Mutations in a minibinder directed at a bacterial ABM domain-containing protein

The site on this bacterial ABM domain-containing protein mixes aliphatic and aromatic side chains with charged and amide groups, spread over helices and neighbouring strands. A binder has to cover the nonpolar surface while giving the polar groups either a partner or continued access to water. All structures and binding outcomes described here are computed, and none has been measured.

Target sequence: MSGKLVVRIAELEIDPDKLETYRVMLTEEIEASVALEAGVLSLNAVSIKGSPHKIRILEVYANQAAYEAHLQTPHFLKYKNATAGMVTSLTLVDVEPVIMRAKP

Starting minibinder, 71 residues: QSLEDIPLDLFKEQVKLKTQLRQAREAGDKEAYREVMKEYKILMRKIKKVEKYAKKNGYSDNISKWFFTPH

In the starting model, binder helix 1 lies against the target's helices, running from Leu8 on target Asn81 to Arg22 beside target Glu68. Binder helix 3 sets Trp66 between helix and strand residues of the target, and a short loop ends the chain. Each candidate is made from the incumbent, the best design so far, and compared with it.

Candidate 1 carries T19S, I63A, W66K and H71N, and predicted affinity falls sharply. The binder can no longer be placed reliably, so only the old contacts are informative. Binder Trp66 lies among target Leu12, Tyr79, Lys80, Ala84, Val87 and Leu90, a largely nonpolar setting that a slender, charged lysine would fill poorly. This is a likely cause, although the other mutations also alter residues touching target Glu68, Ala84 and Tyr67. The starting design remains the incumbent.

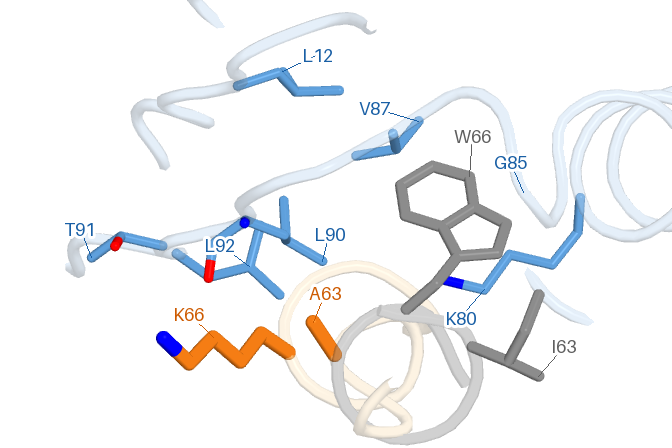
W66K and I63A, overlaid on the incumbent's pose near target Leu12, Lys80, Val87 and Leu90, with old side chains gray, new ones orange and target residues blue. These views use one predicted model apiece and draw its polar contacts as dashes; the text follows the consensus of the predictions, so the two can differ.

Candidate 2, with F11M, K12E and H71Q, is expected to reduce affinity greatly and is discarded. Its binding mode is uncertain. In the incumbent, binder Phe11 rests against target Phe76, Leu77 and Lys80, binder Lys12 touches the same leucine, and binder His71 hydrogen-bonds to target Tyr67. Losing a flat ring and reversing the adjacent charge may loosen helix 1, but the effects cannot be separated.

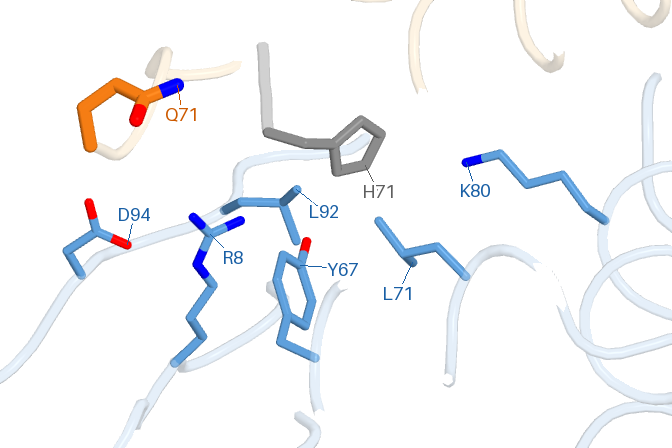
H71Q, superimposed on the incumbent's pose beside target Arg8, Tyr67 and Leu71.

With V15R, R22K, I63Q and H71I, candidate 3 shows a large fall in predicted affinity and is rejected. No dependable complex emerges. Binder Val15 sits against target Leu71 and Gln72, where a long, charged arginine may not fit. Lysine at binder position 22 keeps the positive charge but lacks the broad guanidinium group that pairs with target Glu68. Either could contribute, as could the other mutations.

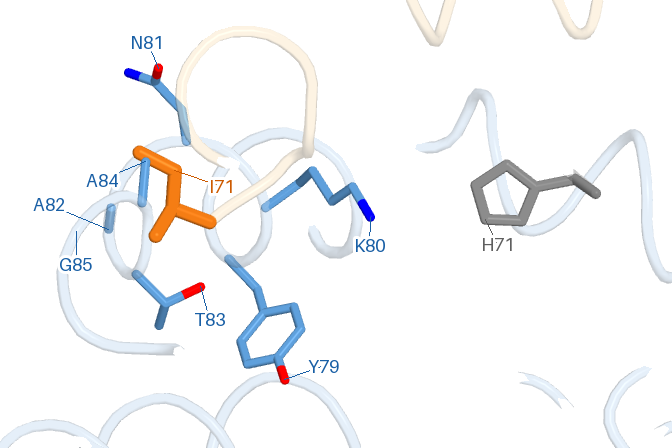
H71I, placed on the incumbent's pose, with target Tyr79 through Gly85.

Candidate 4 combines R22F, N62K, K65N and H71I. Predicted affinity drops steeply, the placement is unresolved, and the incumbent stands. Phenylalanine cannot reproduce the salt bridge from binder Arg22 to target Glu68, nor can an isoleucine side chain hydrogen-bond to target Tyr67. These are plausible costs, although the helix 3 mutations beside target Thr88 and Leu90 may also matter.

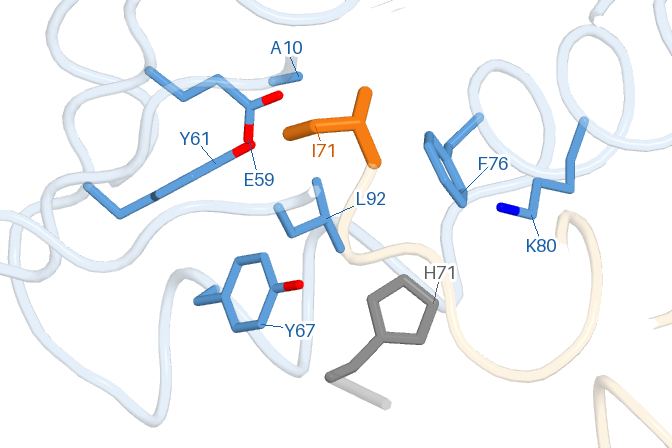
H71I in an overlay on the incumbent's pose, with target Glu59, Tyr61, Tyr67 and Phe76.

L8M, N62M and F67M define candidate 5, for which predicted affinity falls. Binder Met8 touches target Lys80 as well as Asn81, and binder Met62 spreads along target Val87, Thr88 and Ser89. Binder Met67 keeps target Ala84 but loses the contact that phenylalanine made with Lys80. Binder Trp66 also gains a hydrogen bond to target Thr83. These changes are mostly gains and do not explain the decline. The mutations are not kept.

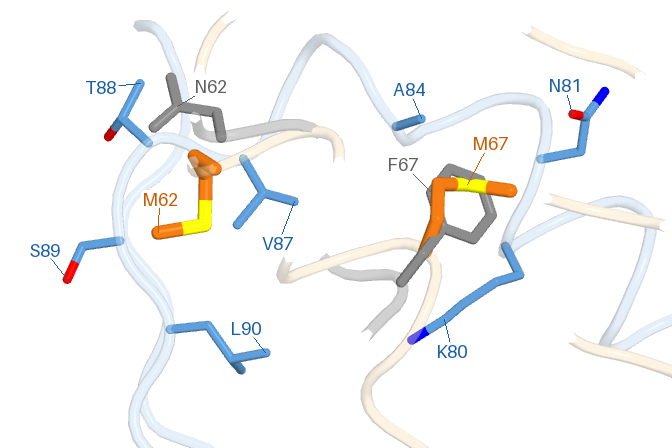
N62M and F67M with target Lys80, Ala84, Val87, Thr88 and Ser89.

Candidate 6 introduces L8F, K12R and T19I, which are expected to reduce affinity and are set aside. Binder Ile19 still touches target Glu68 and reaches Gln72, but lacks the threonine hydroxyl that bonded to the glutamate. Covering a carboxylate without supplying a donor may be costly. Meanwhile target Leu77 gains contact with binder Phe8, loses it with binder Phe11 and is only grazed by binder Arg12, suggesting that the added ring redistributes packing without improving it.

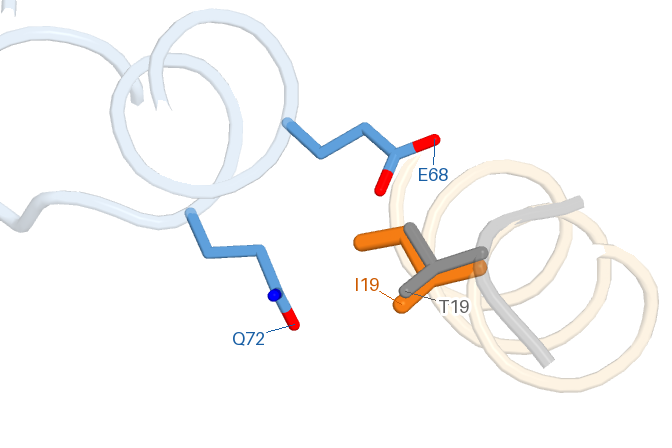
T19I beside target Glu68 and Gln72.

For candidate 7, bearing P7M, Q23E and H71N, predicted affinity rises sharply. Binder positions 7 and 23 have no persistent contact with the target before or after mutation. Binder Asn71 gives up histidine's hydrogen bond to target Tyr67 and its packing against Leu71, and only brushes target Arg8, Tyr67, Leu92 and Asp94. Binder Leu8 newly touches target Lys80, but the contacts hardly account for so large a gain. An effect on the binder's own conformation is possible, since replacing proline frees the backbone near the start of helix 1. All three mutations pass into the new incumbent.

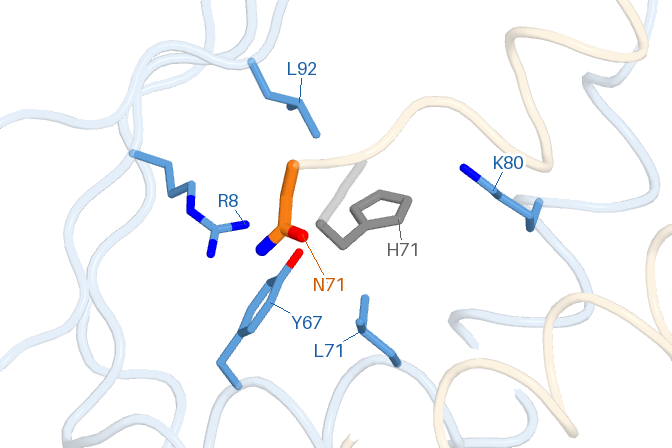
H71N with target Arg8, Tyr67, Leu71 and Leu92.

Candidate 8 adds E4L, D5N, L8Y and F67A, and predicted affinity falls far below the incumbent's. No trustworthy arrangement of the chains is found. Binder Leu8 and Phe67 both contact target Lys80 in the incumbent, and also touch Asn81 and Ala84, respectively. Tyrosine may crowd this patch while alanine leaves part of it uncovered. Candidate 7 is retained.

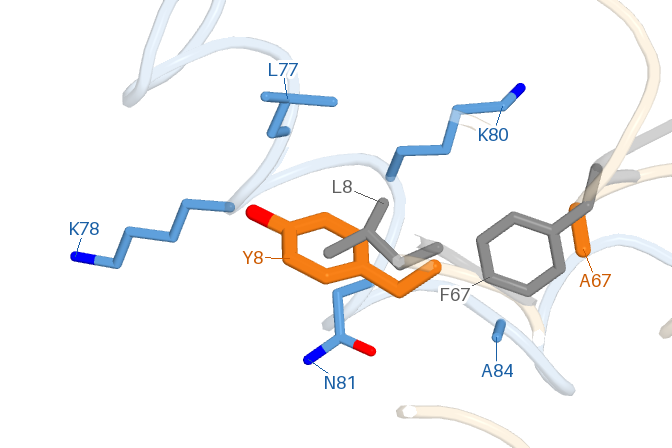
L8Y and F67A near target Leu77, Lys80, Asn81 and Ala84.

The mutations of candidate 9, K12T, W66Q and N71R, are expected to reduce affinity greatly. Binder Gln66 leaves the nonpolar cluster that tryptophan occupied and instead bonds to the backbone of target Thr88, which binder Asn62 releases. Binder Thr12 loses the backbone hydrogen bond to target Gln72. Binder Arg71 forms salt bridges with target Glu29 and Glu59, but these apparently cannot offset the losses, perhaps because ion pairs must pay to shed water. The incumbent is unchanged.

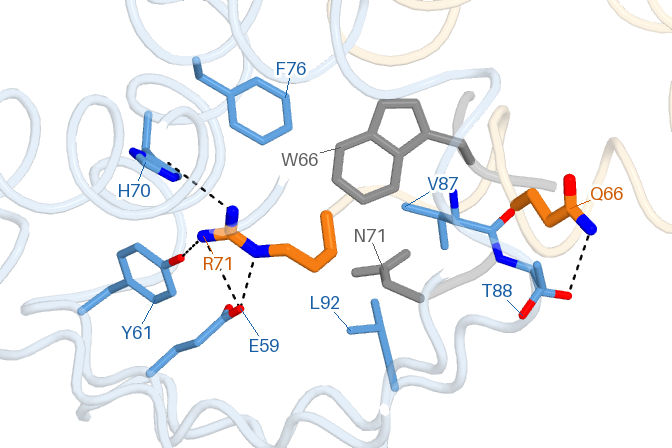
N71R and W66Q near target Glu59, His70, Val87 and Thr88, with the old binder overlaid on the new pose.

Candidate 10 contains E4H, V15L, R22K and N71D. It suffers a large fall in predicted affinity, has no well-defined binding mode, and is dropped. Two of these mutations look conservative, yet leucine adds bulk against target Leu71 and Gln72, and lysine changes the geometry of the charge offered to target Glu68. Helix 1 may need a close fit here, although the mutations near the chain ends confound that reading.

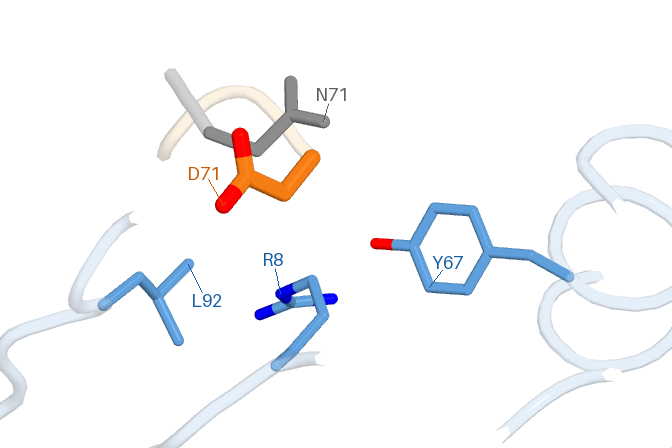
N71D with target Arg8, Tyr67 and Leu92.

E4Q, E23Q, E26D and F67M leave the predicted affinity of candidate 11 essentially unchanged. Whereas binder Glu4 only skims target Asn81, Gln4 hydrogen-bonds to both its backbone and its side chain. Binder Met67 and Leu8 lose their packing against target Lys80, while binder Trp66 bonds to target Thr83 and the backbone of binder Thr69 bonds to target Lys80. Binder positions 23 and 26 stay off the interface. Gains and losses may cancel, and candidate 7 remains the incumbent.

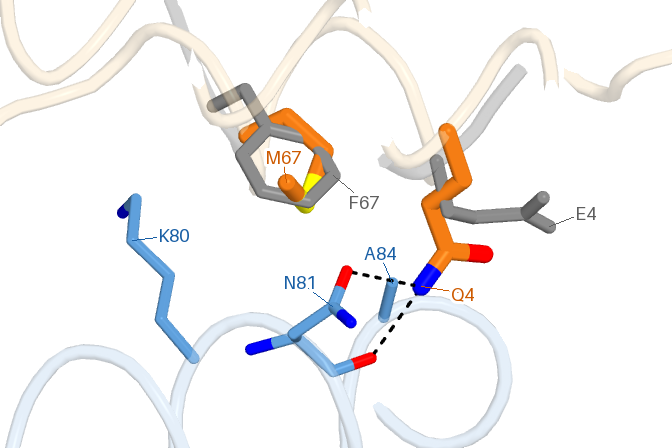
F67M and E4Q beside target Lys80, Asn81 and Ala84.

In candidate 12, K12M, N62S, S64I and F67M lower predicted affinity. Binder Met12 still lies against target Leu77, but the backbone hydrogen bond to target Gln72 disappears. Binder Ser62, shorter than asparagine, neither bonds to nor rests on target Thr88, and binder Ile64 finds no lasting contact. Binder Met67 again touches only target Ala84. The lost polar contacts may outweigh small gains elsewhere, and the candidate is not adopted.

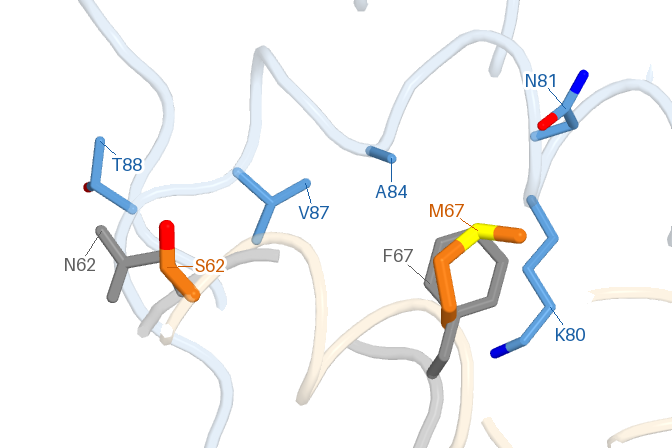
F67M and N62S with target Lys80, Ala84, Val87 and Thr88.

Candidate 13 brings E4Y, D5S, I63N and F67L, with a steep fall in predicted affinity. The model cannot settle on a placement, and the incumbent is kept. Binder Glu4 and Asp5 border target Asn81, and binder Phe67 covers target Lys80 and Ala84. Several changes around one stretch of target helix may disturb the fit, but the contacts single out no cause.

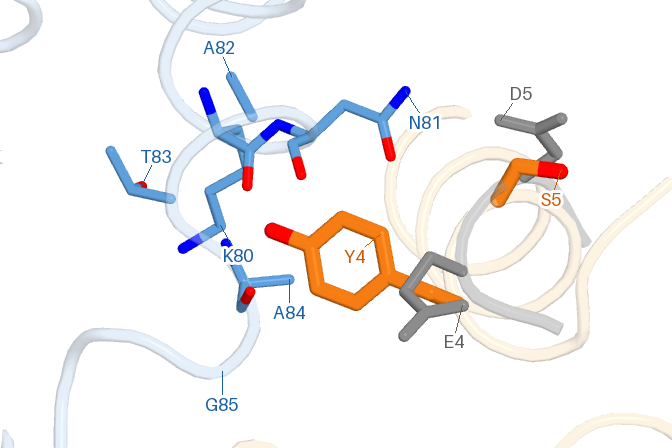
E4Y and D5S, superimposed on the incumbent's pose, with target Lys80 through Gly85.

Candidate 14 has F11Y, R22W and W66V, a set expected to reduce affinity severely. The binder adopts a different pose. Its residue 11 leaves target Leu71, Phe76, Leu77 and Lys80 for Gly39, Asn63, Ala65 and Ala66. Binder Trp22 has no stable partner, and binder Val66 merely grazes target Leu5. Altering both aromatic anchors and the salt bridge together probably removes much of what specified the original orientation. None of the mutations is retained.

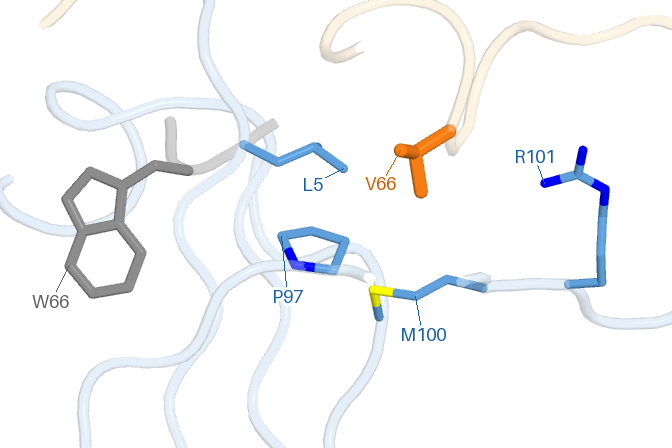
W66V with target Leu5, Pro97, Met100 and Arg101, the old binder being overlaid on the new pose.

With D5Y, L8D and K16T in candidate 15, predicted affinity falls greatly, and the complex is too uncertain to inspect. Binder Asp5 and Lys16 are peripheral in the incumbent, whereas binder Leu8 lies against target Lys80 and Asn81. Aspartate might seem a natural partner for that lysine, but it sacrifices nonpolar surface and is a poorer helix former, either of which could contribute. The incumbent holds.

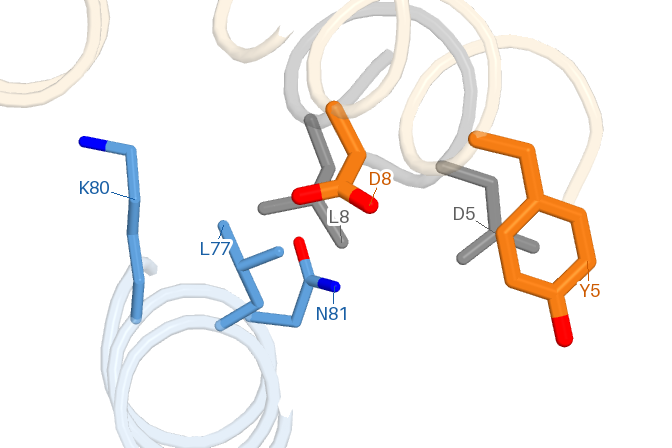
L8D and D5Y near target Leu77, Lys80 and Asn81.

Candidate 16 combines E4Q, E51K, I63F and F67M and is expected to enhance affinity. Binder Phe63 reaches target Ala84 and Gly85, where the incumbent's isoleucine has no consistent contact. Such small residues leave a flat surface that can suit an aromatic ring. Binder Gln4 hydrogen-bonds to target Asn81, binder Met67 rests on target Ala84, and binder Lys51 stays off the interface. Hydrogen bonds also appear from binder Lys65 to the backbone of target Leu90 and from binder Trp66 to target Thr83. Because E4Q and F67M bring no net gain in candidate 11, Phe63 is a plausible contributor, though it is not isolated. This candidate becomes the incumbent with all four mutations.

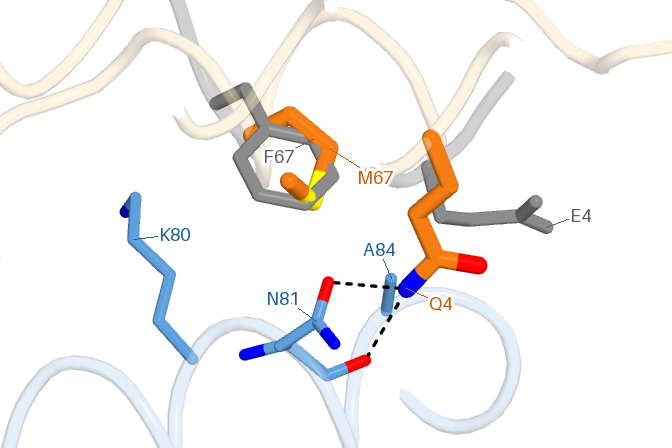
F67M and E4Q with target Lys80, Asn81 and Ala84.

Candidate 17 applies L8H, Y59F and P70E, and predicted affinity falls sharply. Binder Glu70 touches target Leu71 but loses the backbone hydrogen bonds that proline made with target Arg8 and Tyr67. Binder Met67 also releases target Ala84, and binder Asn71 loses its bond to target Lys80, suggesting that proline's rigidity organizes the tail. Binder His8 touches target Leu77 and Asn81, where its polarity may add a cost, while binder position 59 remains out of contact. Candidate 16 is retained.

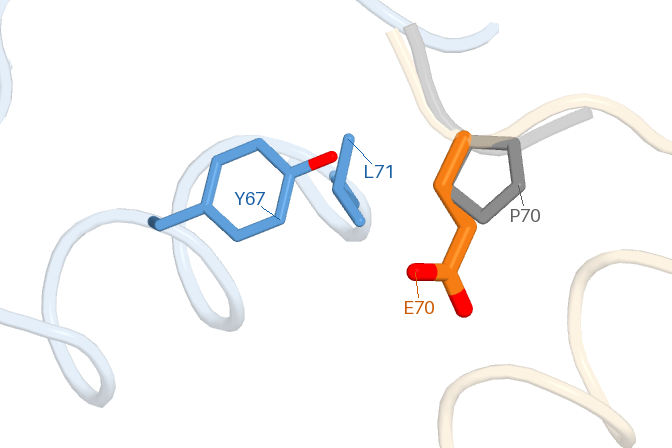
P70E beside target Tyr67 and Leu71.

For candidate 18, with V36I, E39Q, N62S and N71H, predicted affinity holds about level. Binder positions 36 and 39 do not engage the target. Binder Ser62 touches target Thr88 without asparagine's hydrogen bond, and binder His71 exchanges contacts with target Lys80 and Leu90 for a bond to Glu59. Both positions seem to allow some variation here, unless opposing effects cancel. The incumbent stays.

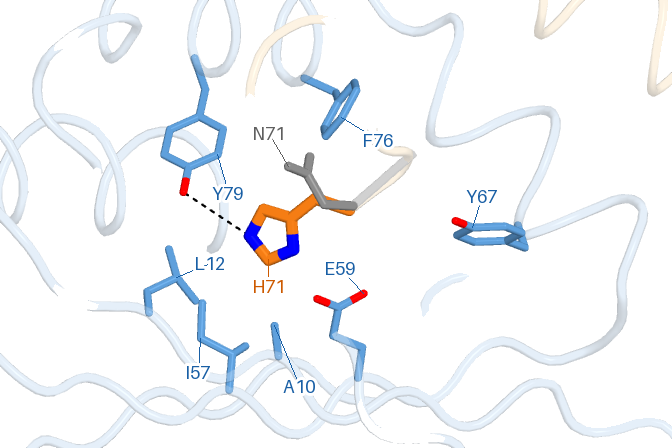
N71H with target Glu59, Tyr67, Phe76 and Tyr79.

Q4K, K16Q and V36L make up candidate 19 and are expected to reduce affinity. Binder Lys4 keeps the bond to the backbone of target Asn81 and touches Ala84, but loses the bond to the asparagine side chain. Glutamine can both donate and accept hydrogen bonds, which may suit an amide partner better. Contacts at binder positions 16 and 36 are unchanged, although binder Lys12 loses its bond to target Gln72 and binder Met67 leaves target Ala84. The candidate is rejected.

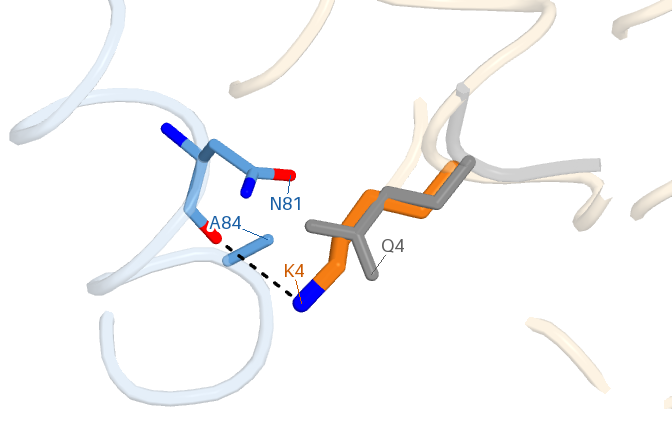
Q4K beside target Asn81 and Ala84.

Candidate 16 is the best design overall. It carries E4Q, P7M, Q23E, E51K, I63F, F67M and H71N, its interface is modelled with confidence, and its predicted affinity is far above that of the starting design.

Final sequence: QSLQDIMLDLFKEQVKLKTQLREAREAGDKEAYREVMKEYKILMRKIKKVKKYAKKNGYSDNFSKWMFTPN

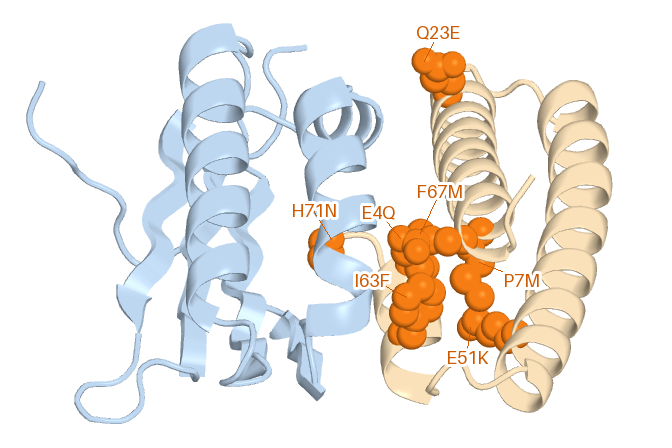
The final complex, with the target pale blue, the binder pale orange and side chains that differ from the start as orange spheres.

The predictions favor a binder with two aromatic anchors: Phe11 against target Phe76, Leu77 and Lys80, and Trp66 among target Leu12, Tyr79, Ala84, Val87 and Leu90. Along binder helix 1 they favor an amide at 4 and leucine at 8 for target Asn81, lysine at 12 against target Leu77, a compact valine at 15 against target Leu71, and Thr19 and Arg22 as polar partners for target Glu68. Toward the binder's C-terminus they favor phenylalanine at 63 and methionine or phenylalanine at 67 over target Ala84, with proline at 70, while positions 62 and 71 allow some polar alternatives. Binder Met7 and Glu23 accompany the largest predicted gain without an evident interface role. Because mutations always come in groups, each preference is an inference. The predictions argue against replacing either anchor, enlarging position 15, placing an acid at 8 or 70, or depriving target Glu68 of its partners.